The binder covered a patch of β-strands and neighbouring loops on a META domain-containing protein from Demequina. The strands offered a threonine-rich surface, mixing small polar groups with exposed carbon, and the loops added methionine and valine side chains.

Target: MAVTTRWIAASAAGLVLMMSGCSSSTAPDPVGTWGAADNANPQLILSSDGTVTGTDGCNTLNGNWTLEGDTVEFGPFASTRMACPDVDTWLANAVSATIDFDAMHLMDSTGAQLGTLDKQES

Starting binder: SLAQRINRYIFNFYKYGPQLPDDDFKNSPEYQSAMARMQEIGDMSEEELQAFYEEMEALDEELQRRLQ

Structure prediction before any mutation:
Amino acid sequence: MAVTTRWIAASAAGLVLMMSGCSSSTAPDPVGTWGAADNANPQLILSSDGTVTGTDGCNTLNGNWTLEGDTVEFGPFASTRMACPDVDTWLANAVSATIDFDAMHLMDSTGAQLGTLDKQES
Amino acid sequence: SLAQRINRYIFNFYKYGPQLPDDDFKNSPEYQSAMARMQEIGDMSEEELQAFYEEMEALDEELQRRLQ
């Protein structure tokens, strides 16, 4: 009985899994308006000077952004202090985002996804 | 709600203020007073909120006029 080289063949099959990591084919463009304008809709406006102005539907948010690789990082938001019991103010918890063509995906401090804002025409 | 409508005007000031060609509107006493008062908006009575809403509405009309 000849010695089998099954060890080498198994190694070649493992390389196929490396392709799943390449999802960012284009550089994101964070500058613009994200989210629809409406009374209760969340919205972010990222400016080229690194500032952010937004609303979570209840309060107005102000802060800064930077691009770290393909991830948008937000500084802490300053916020007005209204109470709106019927508004889901999830955007106020955002610390980072990724951009997927014309969609911004916002994450909290744990990396959990909070929501998505669609890019608006300028 | 009244609070959400006021917030839309507050947001408009931050959204459109930087697009103005000069600082005259942002330096006006009416604008500066409104910006200072919005920090206290959570403590306002219903009557104070209604008055503030009317003030913000007037400021938004002026802002929109200057943007044209």

The 68-residue minibinder laid its first helix across target strand residues Gln43, Ile45, Thr53 to Thr55, Thr60 and Asn62, while its second helix met the target loop at Thr80 to Met82. All structures and binding effects here were computed and would need experiments to confirm them. Each trial was compared with the template, meaning the best design up to that point.

## Trial 1: Met38Gln

Binder Met38, in the second helix, rested against target Thr80. The glutamine variant was expected to be a far weaker binder and was dropped. It could not be placed reliably on the target. An amide may be a poor substitute for a greasy side chain here, either at the interface or within the binder's fold.

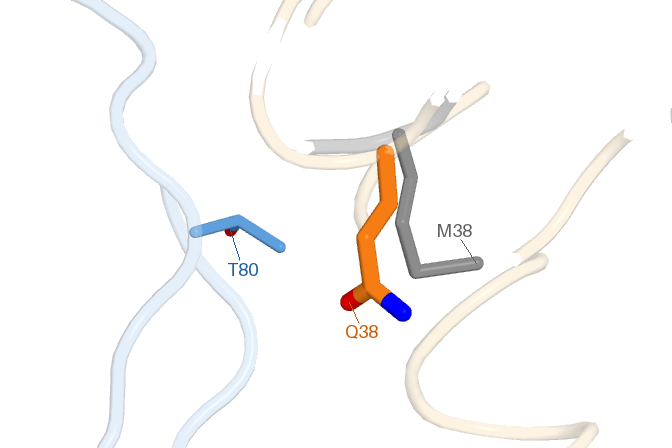
Met38Gln overlaid on the template's pose near Thr80, with the old side chain gray, the new one orange and target residues blue. The close-ups each come from a single predicted structure, whose polar contacts are dashed; the text follows the consensus of the predictions, so the two can differ.

## Trial 2: Gln4Leu

Near the start of the first helix, binder Gln4 touched target Val87. Leucine was predicted to diminish binding, so the template stood. No dependable pose emerged. Leucine might seem a natural partner for valine, and the old contact did not explain the loss.

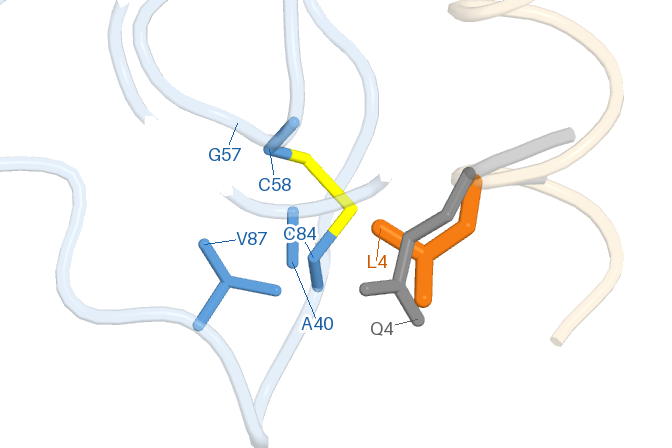
Gln4Leu with target Ala40, Gly57, Cys58, Cys84 and Val87.

## Trial 3: Tyr9Leu

Binder Tyr9, in the first helix, had no lasting contact with the target. Predicted affinity was higher with leucine, and this variant became the template. Leu9 also stayed off the target, and binder Met38 lost its contact with Thr80. The contacts did not account for the gain, though leucine's strong preference for helices may have steadied the binder.

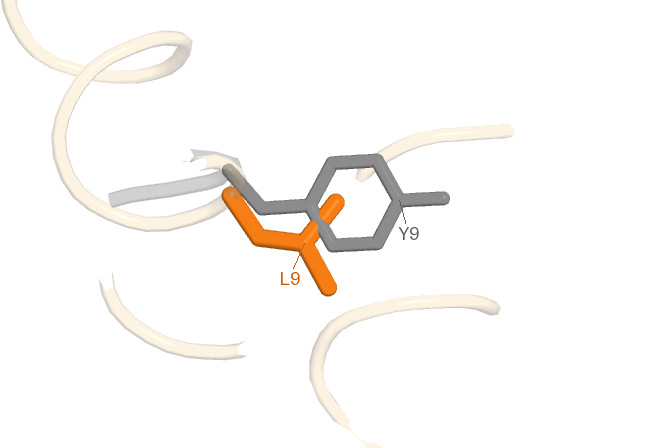
Tyr9Leu, with no target residue close enough to be drawn.

## Trial 4: Phe11Asp + Gly42Leu

Binder Phe11 spread over target Gln43, Ile45, Thr53, Gly54 and Thr55, with a backbone hydrogen bond to Thr60. Gly42, in the second helix, only grazed target Arg81. Together the mutations were predicted to be very damaging and were discarded. The binding mode became uncertain. Replacing a broad ring with a short, charged group was a plausible cause, but added bulk at position 42 could also have contributed.

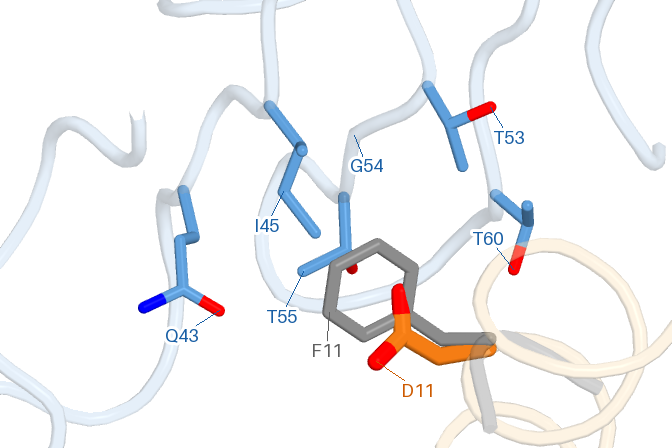
Phe11Asp overlaid on the template's pose, with target Gln43, Ile45, Thr53, Gly54, Thr55 and Thr60.

## Trial 5: Asn7Val

Binder Asn7, in the first helix, hydrogen-bonded to target Thr55 and Thr60, including the Thr60 backbone, and lay against Cys58, Asn59 and Met82. Valine lowered predicted affinity sharply and was not kept. The variant found no convincing position on the target, probably because a hydrocarbon side chain cannot replace the amide's hydrogen bonds.

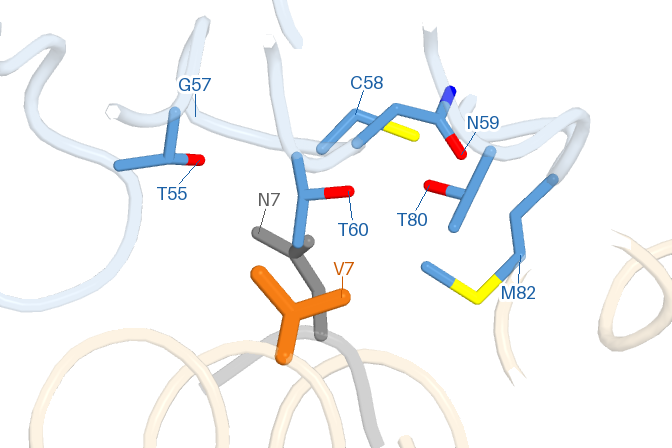
Asn7Val among target Thr55, Cys58, Asn59, Thr60 and Met82.

## Trial 6: Phe11Gln

This time binder Phe11, whose ring covered the target strands from Gln43 to Thr55, was changed alone. A far weaker binder was expected, and phenylalanine stayed. Gln11 hydrogen-bonded to target Thr60 and the Gly54 backbone and touched Thr55, but did not reach Gln43, Ile45 or Thr53. Binder Gly42 gained a backbone hydrogen bond with Thr80, while Ile10 lost Thr80 and Tyr14 lost Thr53. The new hydrogen bonds apparently could not repay the loss of the ring's broad nonpolar coverage.

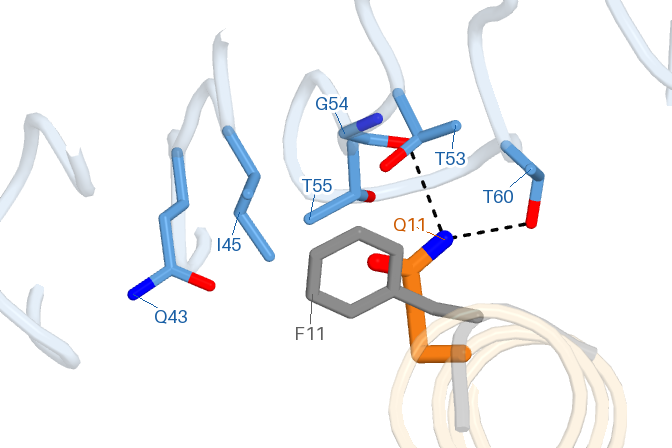
Phe11Gln with target Gln43, Ile45, Thr53, Gly54, Thr55 and Thr60.

## Trial 7: Asn7Asp

The amide of binder Asn7, bonded to target Thr55 and Thr60, was exchanged for a carboxylate of nearly the same shape. This was predicted to diminish binding greatly, leaving the template unchanged. Asp7 merely touched Thr60, without any of the hydrogen bonds. Shape alone seemed insufficient: aspartate lacks asparagine's hydrogen-bond donor and brings a charge that is costly to bury.

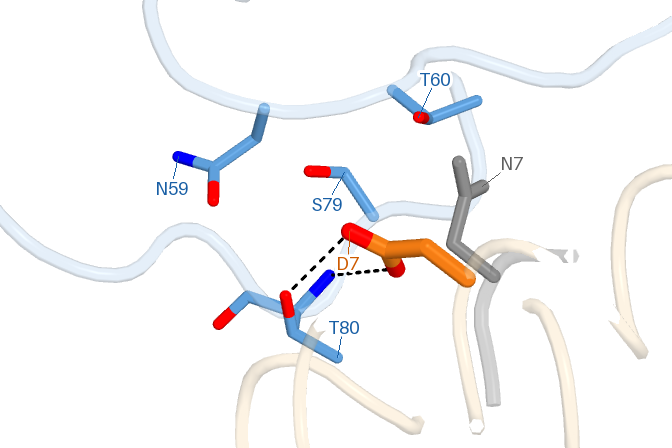
Asn7Asp near target Asn59, Thr60, Ser79 and Thr80, with the template overlaid on the new pose.

## Trial 8: Ile41Arg

In the second helix, binder Ile41 leaned on target Met82. Predicted affinity was lower with arginine, which was set aside. Arg41 left Met82 and only brushed Arg81. Binder Ala3 also lost Met82 and Ile10 lost Thr80, although Arg8 gained a hydrogen bond to target Gln43, and Met38 regained Thr80 and formed a backbone hydrogen bond with Arg81. A long cation probably suited this spot poorly, with a methionine to cover and another arginine nearby.

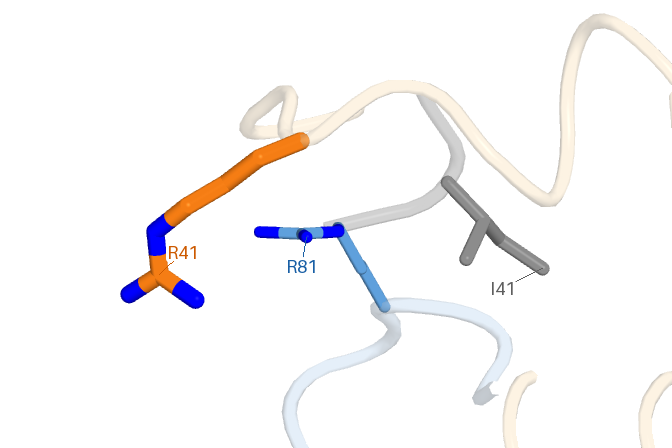
Ile41Arg beside target Arg81, with the template overlaid on the new pose.

## Trial 9: Tyr14Phe

Further along the first helix, binder Tyr14 lay over target Thr53, Thr60 and Asn62. Removing its hydroxyl was predicted to boost binding, and the variant became the template. Phe14 touched the same residues. The hydroxyl had made no hydrogen bond to the target, so phenylalanine may have kept the useful ring while avoiding the cost of drawing a polar group out of water.

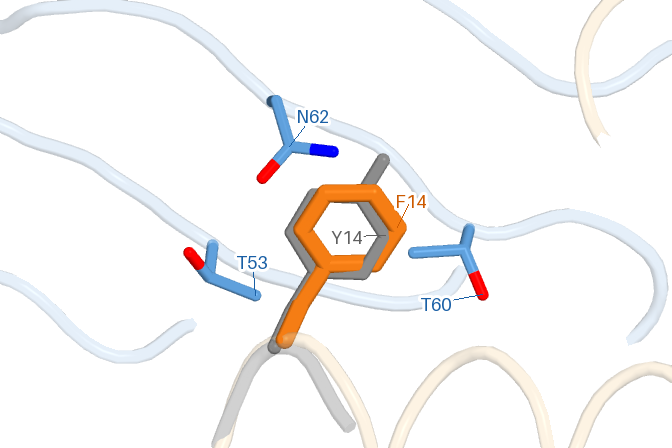
Tyr14Phe over target Thr53, Thr60 and Asn62.

## Trial 10: Ile6Glu

Binder Ile6, in the first helix, sat against target Met82. Glutamate was predicted to be severely damaging and was not adopted. No trustworthy complex was obtained. A carboxylate likely made a poor neighbour for the methionine, which favors nonpolar company.

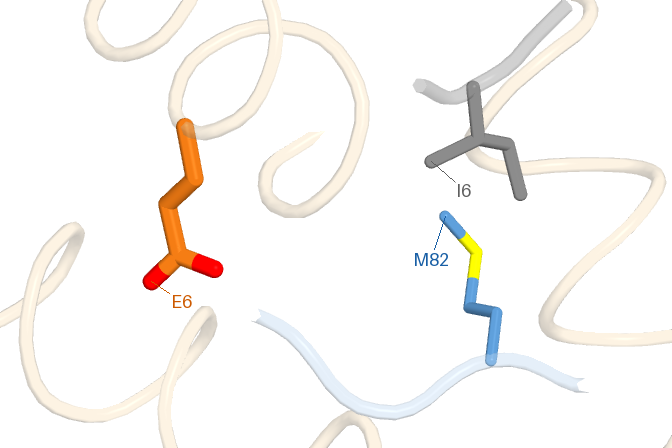
Ile6Glu overlaid on the template's pose beside target Met82.

## Trial 11: Asn7Ile

Isoleucine replaced binder Asn7, the hydrogen-bond partner of target Thr55 and Thr60. Predicted affinity fell steeply, and the template was retained. As with valine, the binder's placement was uncertain. Extra hydrocarbon apparently did nothing to make up for the missing amide.

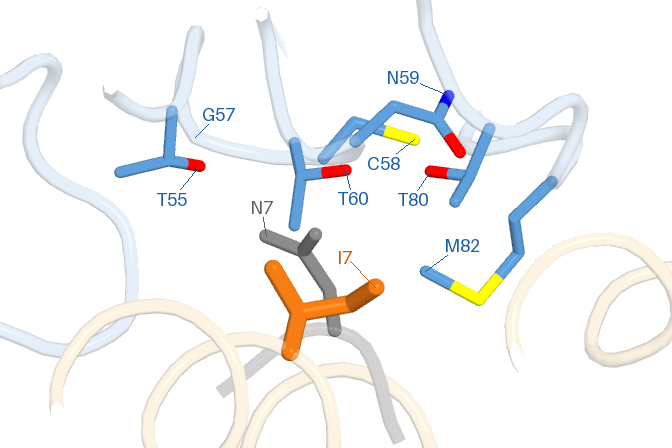
Asn7Ile among target Thr55, Cys58, Asn59, Thr60 and Met82.

## Trial 12: Ile6Leu + Asn7Lys

Both binder residues touched target Met82, and Asn7 also held the hydrogen bonds to Thr55 and Thr60. The double mutant was expected to be a much weaker binder and went no further. It gave no reliable pose. Lysine, long and charged, was the likelier culprit given the other results at position 7, but Ile6Leu was never tested alone.

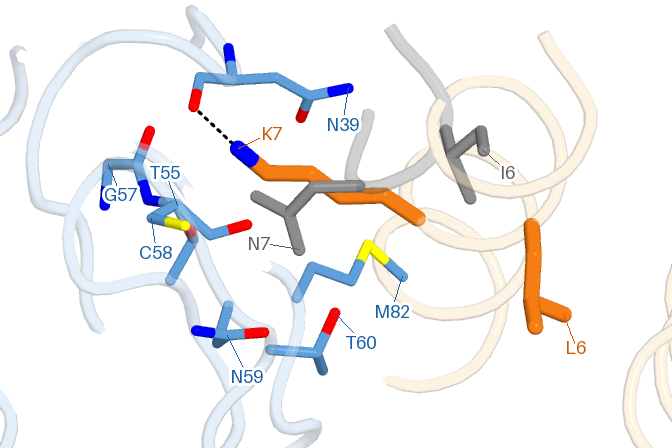
Ile6Leu + Asn7Lys near target Thr55, Cys58, Asn59, Thr60 and Met82.

## Trial 13: Ile10Gln + Phe14Tyr

Binder Ile10, in the first helix, bridged target Thr60 and Thr80, while Phe14 covered Thr53, Thr60 and Asn62. The pair was predicted to diminish binding heavily and was rejected. The complex could not be modelled with confidence. Tyrosine had been the less favorable choice in trial 9, yet earlier templates had docked with it. That suggested an added penalty for a polar residue at position 10, although Ile10Gln was not isolated.

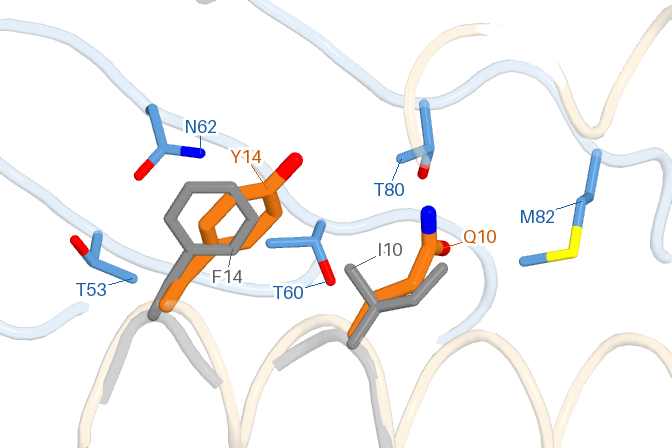
Ile10Gln + Phe14Tyr overlaid on the template's pose, with target Thr53, Thr60, Asn62, Thr80 and Met82.

## Trial 14: Ile41Met

In this template, binder Ile41 contacted both Thr80 and Met82 of the target. With methionine a weaker binder was expected, so isoleucine remained. Met41 kept only Met82. Binder Met38 picked up Thr80, but Ile6 and Asn7 both lost Met82. Since arginine had also disturbed the packing around Met82, isoleucine's compact, branched shape may have mattered as well as its nonpolar character.

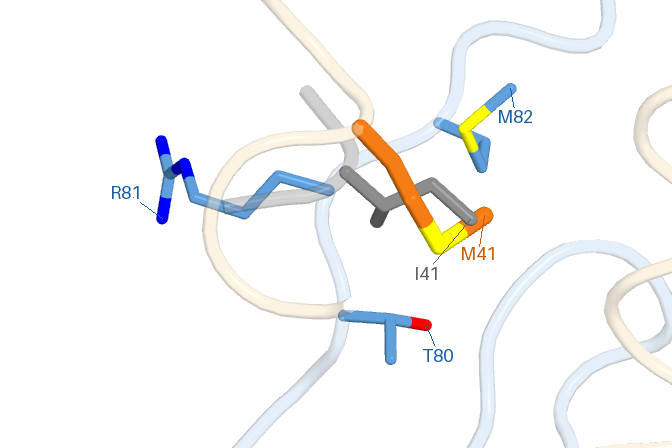
Ile41Met beside target Thr80, Arg81 and Met82.

## Trial 15: Arg8Met + Phe13Leu

In the first helix, binder Arg8 made only glancing contact with target Asp38 and Asn39, and Phe13 had no persistent target contact. The combination was predicted to be advantageous and became the template. Met8 skimmed target Ala37 and Asn39, while Leu13 stayed off the target. These contacts offered little explanation, and neither mutation could be credited separately. Better packing within the binder was one possibility.

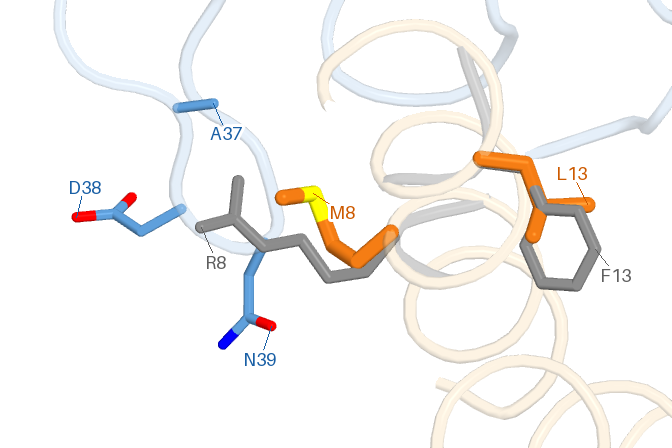
Arg8Met + Phe13Leu with target Ala37, Asp38 and Asn39.

## Trial 16: Asn7Ile

Isoleucine was tried again on the updated template, where binder Asn7 still hydrogen-bonded to target Thr55 and Thr60. Predicted affinity was far lower, and asparagine was kept. Once more there was no credible pose, suggesting that the changes at positions 8 and 13 had not eased the dependence on this amide.

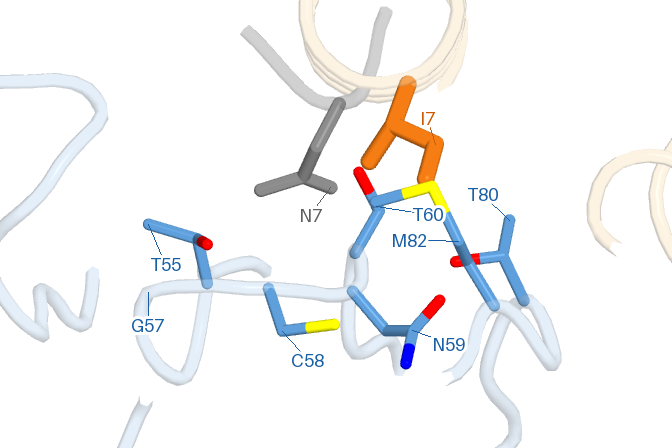
Asn7Ile on the updated template, among target Thr55, Cys58, Asn59, Thr60 and Met82.

## What this target wants

The best design came from trial 15 and carried Arg8Met + Tyr9Leu + Phe13Leu + Tyr14Phe. It was expected to be a far stronger binder than the starting design, and its interface was modelled with confidence.

Final binder: SLAQRINMLIFNLFKYGPQLPDDDFKNSPEYQSAMARMQEIGDMSEEELQAFYEEMEALDEELQRRLQ

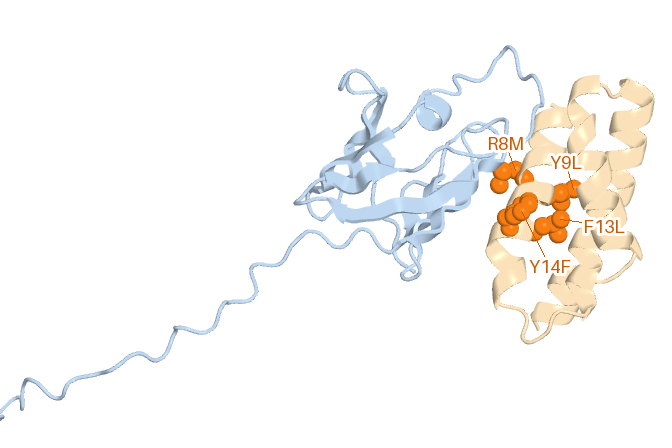
The final complex, with the target pale blue, the binder pale orange and side chains that differ from the start as orange spheres.

The predictions favored a precise polar anchor surrounded by nonpolar side chains. At binder position 7 that anchor was asparagine, hydrogen-bonded to target Thr55 and Thr60, and every replacement tried did much worse. Position 11 favored a broad phenylalanine ring over the target strands, and position 14 preferred phenylalanine to tyrosine against Thr60 and Asn62. Isoleucine was favored at positions 6 and 41 around target Met82, and probably at position 10 between Thr60 and Thr80.

At the edges, the final binder set Ala3 against Met82, Gln4 against Val87, and Lys15 against Ile45 with a hydrogen bond to Gln43. The predictions also favored keeping Met38 and, with little or no target contact, having Leu9 and the Met8 and Leu13 pair. They argued against altering Asn7, putting charged or polar groups in place of the nonpolar contacts, or assuming that any hydrophobic residue would do, since Gln4Leu and Ile41Met both lowered predicted affinity.